User: What chemical problem does this site on dihydroneopterin aldolase from Burkholderiales pose for a 76-residue minibinder?

Target: MEKWIRLLGLRLQVSIGIHDFEKKKPQPYKMDIGLLLDAGYRTYHDAISETVDYDALRSRVSAHLGSRHFNLQETVIQEVIDICFEIDPRIRAVDVSTAKTAVYPDCDAVGLHYQVTRADWQVVSAWGFMRP

Starting binder: GEHEILRSLGGYTYRFFIRYDRRTRLYNVSIEVRDSDSGRSESLKPNARNPLQFATLDEAEDFSRKLPLFAYEQNQ

Folding the sequences together gives this model.
């Protein structure tokens, strides 16, 4: 059984890209965020403390992406994934899509789709720390 | 640690110590890595940058299997 929390079609204005015109103003950006929960995830008392705080997730992602200019879409999606895993240790994996939506008249979007387990996320950081 | 996993790969011996913390209901992982040639060791305990905390034992074990393999692949 897979239990997911999904934020679908999160739309933001993001300052992103390497071209001069991209650095001057934000552009339309879209995200889909999926959070895979532990199989034991459920509520017992209908209490807000029992759920993953997706309002906090949305707010932190929006504030973080609004805080500065980003050159690469890879940097944006990696930092969104970091925020996702930081919100709640019960999140086992994330499924994140991020994209520019106003690049080409004949494409709906150009972006990235990452699927990352918590173990994958931790391995990269732990190896980098232990490596001389 | 309560639960130990030992793996040898690529000239290194990895010891993973997995301990359940009843207060947080999380499995904490500590790591010791020994270079078989030099005998030198390095360790990593949970910290703010590397929480090394997992909601389930199977995730902690998955991490313990993946880290030596990832390190080996990076050194090829």

Advisor: The site is largely helical and mixes exposed nonpolar side chains with charged and polar ones. A binder has to shield the former from water without leaving the latter short of partners. All structures and outcomes here are computed, with no binder made or tested.

User: The first trial puts glutamine in place of Phe54, a binder loop residue resting on target Arg118 and Gln122. Would dropping it mean missing a better predicted binder?

Advisor: No, drop it; predicted binding declines sharply. No reliable bound arrangement emerges, perhaps because a flexible amide cannot replace the ring's broad packing surface.

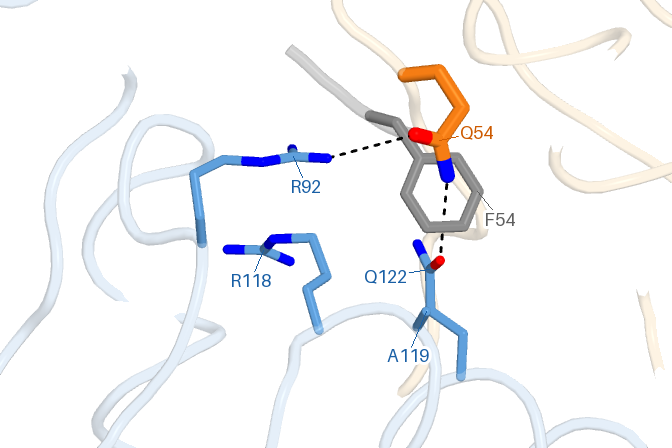
Glutamine (orange) in place of binder Phe54 (gray), with target Arg92, Arg118, Ala119 and Gln122 in blue. Each close-up shows one of several predicted models, with close polar atoms joined by dashes; the discussion ignores those that don't recur across predictions.

User: Take serine in place of both Leu52 and Leu67, with lysine in place of Gln74. The binder's loop backbone at Leu52 hydrogen-bonds to target Gln122. On its helix, Leu67 touches target Val123, Trp127 and Met130, and Gln74 touches that same tryptophan. Which way does predicted affinity shift?

Advisor: Steeply downward, with no dependable complex. Shrinking Leu67 to a small polar residue plausibly uncovers nonpolar surface, but any of these mutations could contribute.

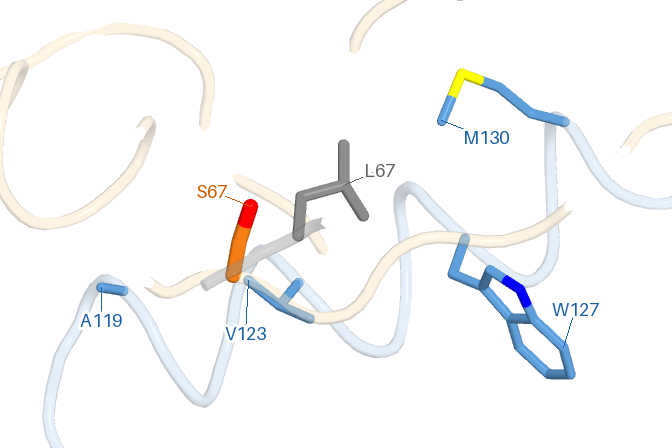
Serine in place of binder Leu67, with target Val123, Trp127 and Met130.

User: How does phenylalanine in place of Leu67 alone, facing that same patch, compare with the starting design?

Advisor: It is predicted to bind far more weakly, and its placement on the target is uncertain. The rigid ring may not fit where leucine does. The starting design remains the current lead.

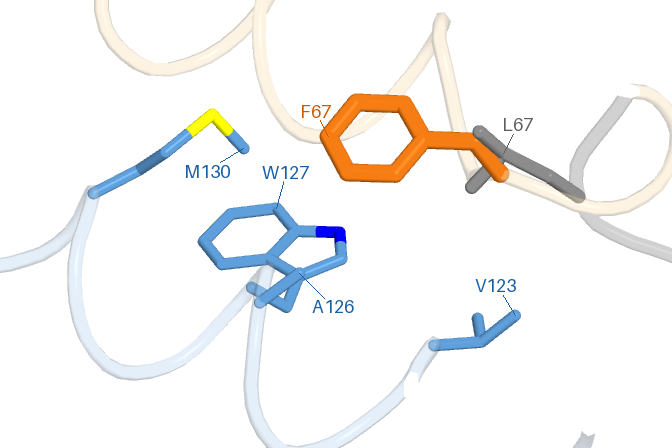
Phenylalanine in place of binder Leu67, with target Val123, Ala126, Trp127 and Met130.

User: Glu42, on the binder's fourth strand, only grazes target Met130 and Pro132. With arginine in place of Glu42, would predicted binding suffer?

Advisor: No, it is predicted to improve, making this the current lead. Arginine lies against target Met130 and hydrogen-bonds to the backbone there and at Arg131. Its reach and hydrogen-bond donors probably suit backbone carbonyls that glutamate cannot satisfy. Elsewhere, binder Pro51 and Ala71 gain contacts, while Leu26, Asn50 and Phe54 lose some.

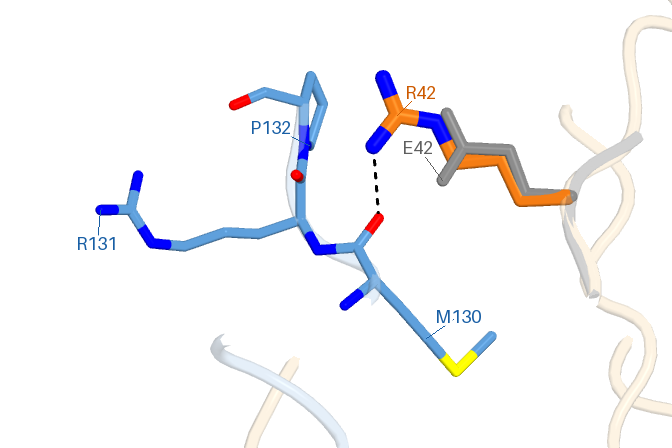
Arginine in place of binder Glu42, with target Met130, Arg131 and Pro132.

User: Next come glutamate in place of Arg7, threonine in place of Ser41 and arginine in place of Asn50. The first two are strand positions without lasting target contact; loop residue Asn50 touches target Ser125 and hydrogen-bonds to the Ala126 backbone. Is affinity expected to increase?

Advisor: Yes, an increase is expected, and all three carry forward. Binder Arg50 forms a salt bridge with target Asp82 and leans on Trp121. A positive charge may suit this acidic edge, though the trial isolates no single mutation.

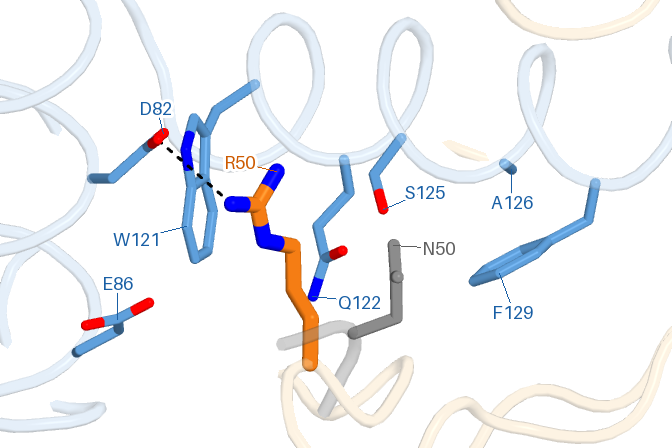
Arginine in place of binder Asn50, with target Asp82, Trp121, Ser125 and Ala126.

User: Binder loop residue Ala55 just brushes target Pro89 and Arg90. I'm curious whether leucine in place of Ala55 leaves the target bound more firmly.

Advisor: Yes, more firmly in the prediction, so it joins the current lead. Leucine settles against target Pro89, probably burying surface beyond alanine's reach. Binder Pro51 also gains packing on target Trp121, Gln122 and Ser125, while binder Arg50 loses its new salt bridge and tryptophan contact.

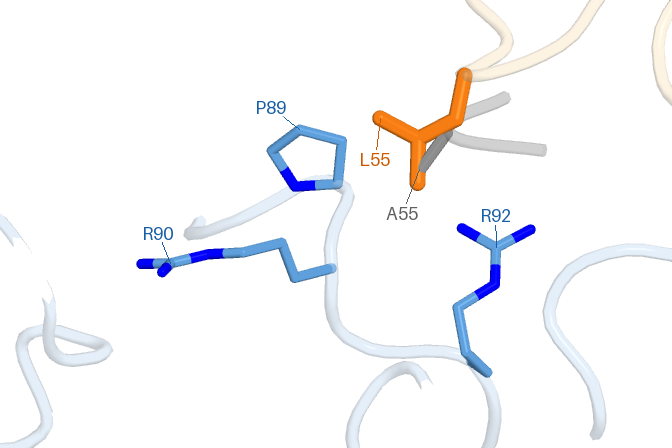
Leucine in place of binder Ala55, with target Pro89, Arg90 and Arg92.

User: Ile31, on the binder's third strand, rests against target Met130. I'm tempted to skip valine in place of Ile31. Would I miss a better binder?

Advisor: No, skip it; computed binding falls greatly. Valine holds no steady target contact, suggesting that isoleucine's extra carbon is needed to reach the methionine. Binder Pro51 loses its packing too.

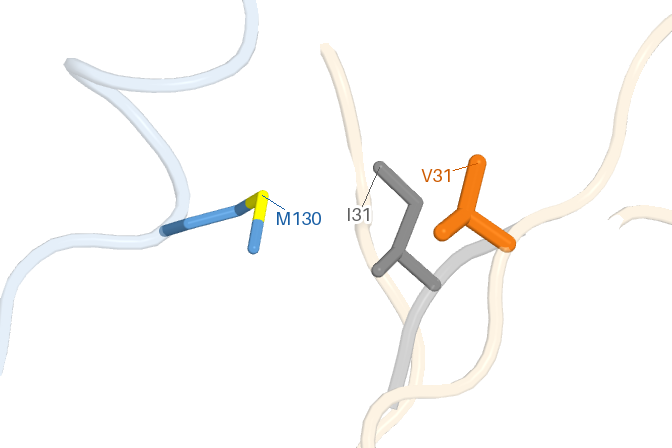
Valine in place of binder Ile31, with target Met130.

User: Consider arginine in place of Asp37, valine in place of Leu44 and phenylalanine in place of Leu67. Loop residue Asp37 has no stable target partner, strand residue Leu44 touches target Phe129 and Met130, and Leu67 now meets target Ala126, Trp127 and Met130. Predict the direction of affinity.

Advisor: Downward; a large drop is expected. Val44 touches target Ala126 and Met130 but misses Phe129, while Phe67 keeps leucine's partners and adds target Val123. Added contact need not mean better fit. The ring's earlier result makes it a suspect, but the blame here cannot be divided.

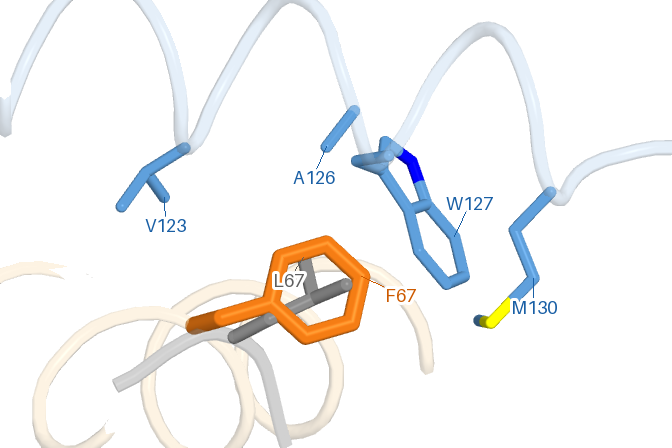
Phenylalanine in place of binder Leu67, with target Val123, Ala126, Trp127 and Met130.

User: Describe how valine in place of Leu44 alone, beside target Phe129 and Met130, compares with the current lead.

Advisor: It is modelled to bind much more weakly. Valine keeps target Met130 but loses Phe129, and binder Val33 also leaves the methionine. The shorter side chain probably cannot span both target residues, so leucine stays.

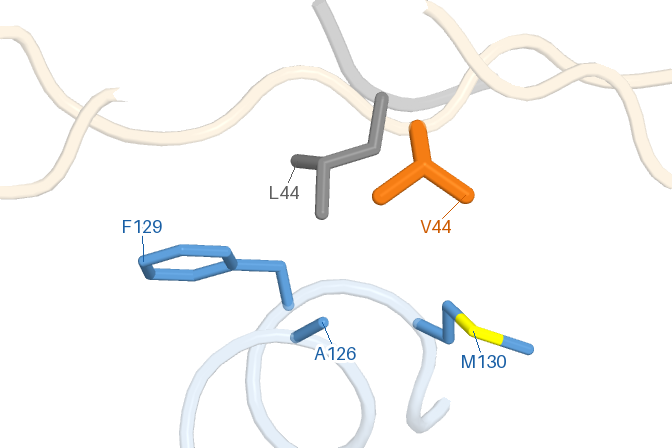
Valine in place of binder Leu44, with target Ala126, Phe129 and Met130.

User: Binder loop residue Pro51 sits against target Trp121, Gln122 and Ser125, its backbone hydrogen-bonded to that glutamine. Would binding suffer with isoleucine in place of Pro51?

Advisor: No, predicted binding improves, and this becomes the current lead. Isoleucine keeps those interactions and extends to target Ala126 and Phe129, probably covering the helix more fully. Binder Arg49 also gains salt bridges with target Asp82 and Glu86, although binder Leu55 slips off target Pro89.

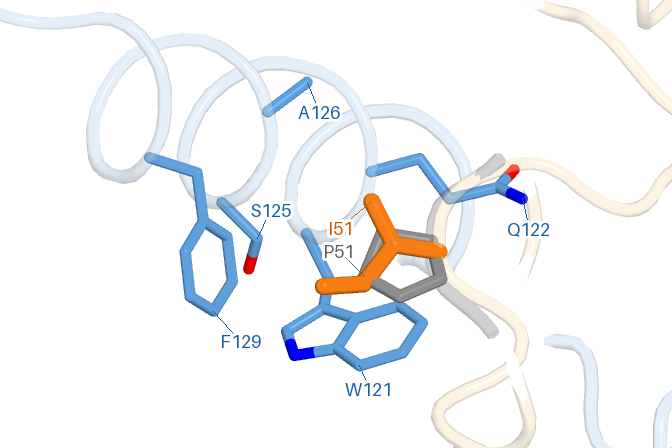
Isoleucine in place of binder Pro51, with target Trp121, Gln122, Ser125, Ala126 and Phe129.

User: Ala48, in the same binder loop, scarcely reaches target Glu86. Is arginine in place of Ala48 expected to increase affinity?

Advisor: No; essentially no change is expected, and alanine stays. Arginine finds no lasting partner, so being near an acidic residue is apparently not enough.

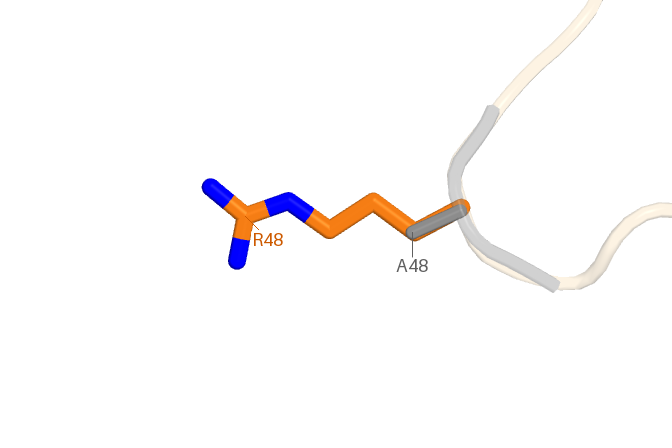
Arginine in place of binder Ala48, with no target residue close enough to be drawn.

User: Binder Ile51 touches target Trp121, Gln122, Ser125, Ala126 and Phe129. Does valine in place of Ile51 hold the target more firmly?

Advisor: No, about as firmly in the prediction. Valine preserves those contacts and the backbone hydrogen bond, so a smaller branched hydrocarbon seems sufficient here. The current lead keeps isoleucine.

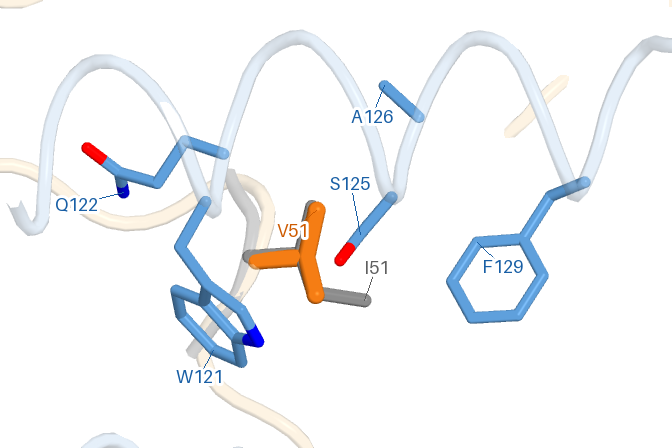
Valine in place of binder Ile51, with target Trp121, Gln122, Ser125, Ala126 and Phe129.

User: Another trial has phenylalanine in place of Glu7, threonine in place of Ile51 and arginine in place of Gln74. Glu7 lacks steady target contact, Ile51 covers the patch just described, and Gln74 touches target Trp127. Would dropping it cost me a better binder?

Advisor: No, drop it; predicted binding declines. Phe7 still has no steady partner and Arg74 keeps target Trp127, but Thr51 loses target Trp121 and Phe129. Threonine resembles valine in shape, so its hydroxyl may be unwelcome beside those rings, though the other mutations could also matter.

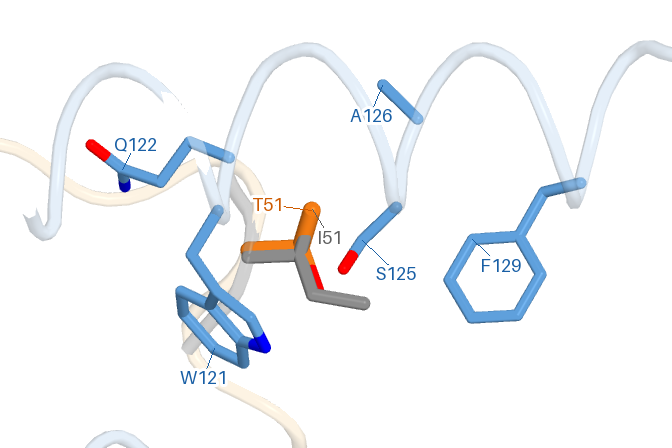
Threonine in place of binder Ile51, with target Trp121, Gln122, Ser125, Ala126 and Phe129.

User: Binder Arg50 now lies against target Glu86 and Pro89, hydrogen-bonding to the Glu86 backbone and, through its own backbone, to target Gln122. Which way does tryptophan in place of Arg50 move affinity?

Advisor: Downward; predicted affinity drops, so arginine stays. Tryptophan makes the same contacts, which leaves the result unexplained. Losing a positive charge near acidic target residues is one possibility.

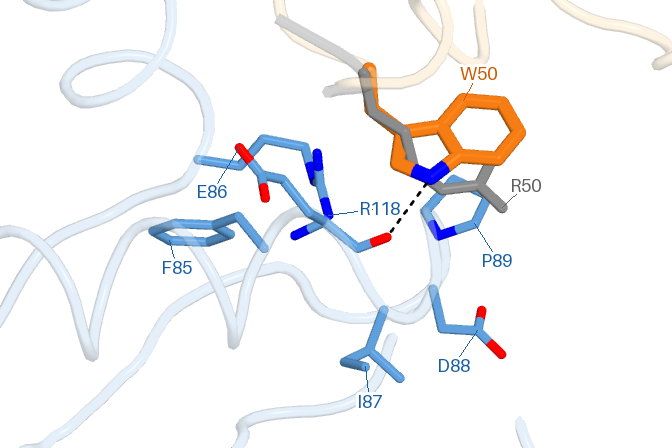
Tryptophan in place of binder Arg50, with target Glu86, Asp88, Pro89 and Arg118.

User: Lys66, on the binder's helix, now only skims target Val123. How does asparagine in place of Lys66 compare with the current lead?

Advisor: It is predicted to bind about equally and is not carried forward. Asparagine's contact is just as faint, suggesting that this position contributes little in the current lead.

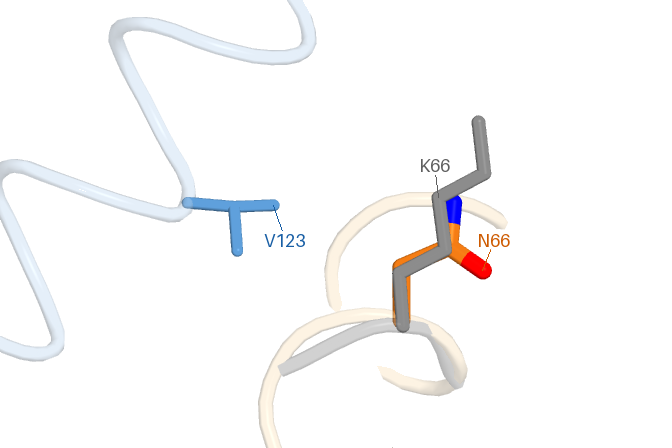
Asparagine in place of binder Lys66, with target Val123.

User: Phe63, on that binder helix, covers target Gln122, Val123 and Ala126. Would binding suffer with isoleucine in place of Phe63?

Advisor: Yes, predicted binding suffers badly, so phenylalanine stays. Isoleucine trades target Ala126 for Ala119, and the interface shifts, with binder Arg49 losing its salt bridge to target Asp82. The ring's length and flat face probably help seat the helices together.

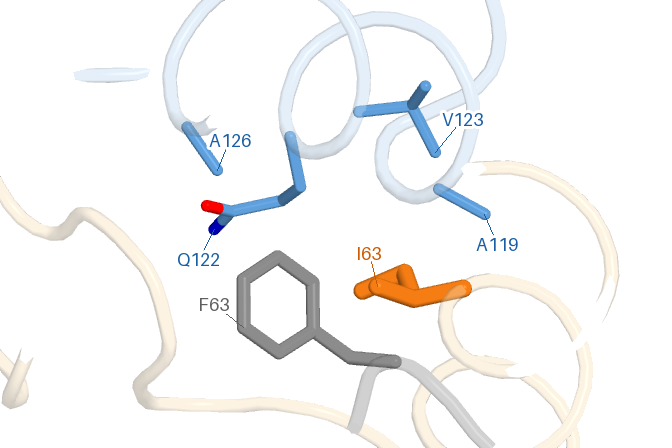
Isoleucine in place of binder Phe63, with target Ala119, Gln122, Val123 and Ala126.

User: Which design comes out best overall?

Advisor: The one carrying Glu7, Thr41, Arg42, Arg50, Ile51 and Leu55. It is predicted to bind far better than the starting design, with a confidently modelled interface.

Final binder: GEHEILESLGGYTYRFFIRYDRRTRLYNVSIEVRDSDSGRTRSLKPNARRILQFLTLDEAEDFSRKLPLFAYEQNQ

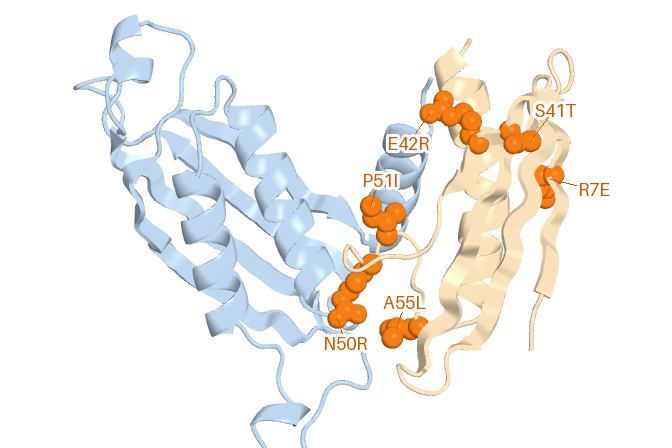
The final complex, with the target pale blue, the binder pale orange and side chains that differ from the start as orange spheres.

User: What does this target want from a binder?

Advisor: The predictions favor closely fitted nonpolar packing along the target helix from Trp121 to Met130. Binder Ile31, Val33, Leu44 and Leu67 surround the methionine, while binder Phe63 and Phe70 cover neighboring turns. Binder position 51 suits a branched hydrocarbon, either isoleucine or valine, and position 55 favors leucine over alanine.

At the rim, they favor charges with definite partners: binder Arg42 at the target backbone of Met130 and Arg131, binder Arg49 and Arg50 by the target's acidic Asp82 and Glu86, and binder Glu59 at target Arg92. The roles of binder positions 33, 49, 59 and 70 rest on modelled contacts alone.

The predictions argue against shortening binder Ile31 or Leu44, enlarging Leu67 to phenylalanine, giving up the ring of Phe54 or Phe63, or putting tryptophan in place of Arg50. Small polar side chains at binder positions 51 and 67 also look unfavorable, though that evidence comes only from combined mutations.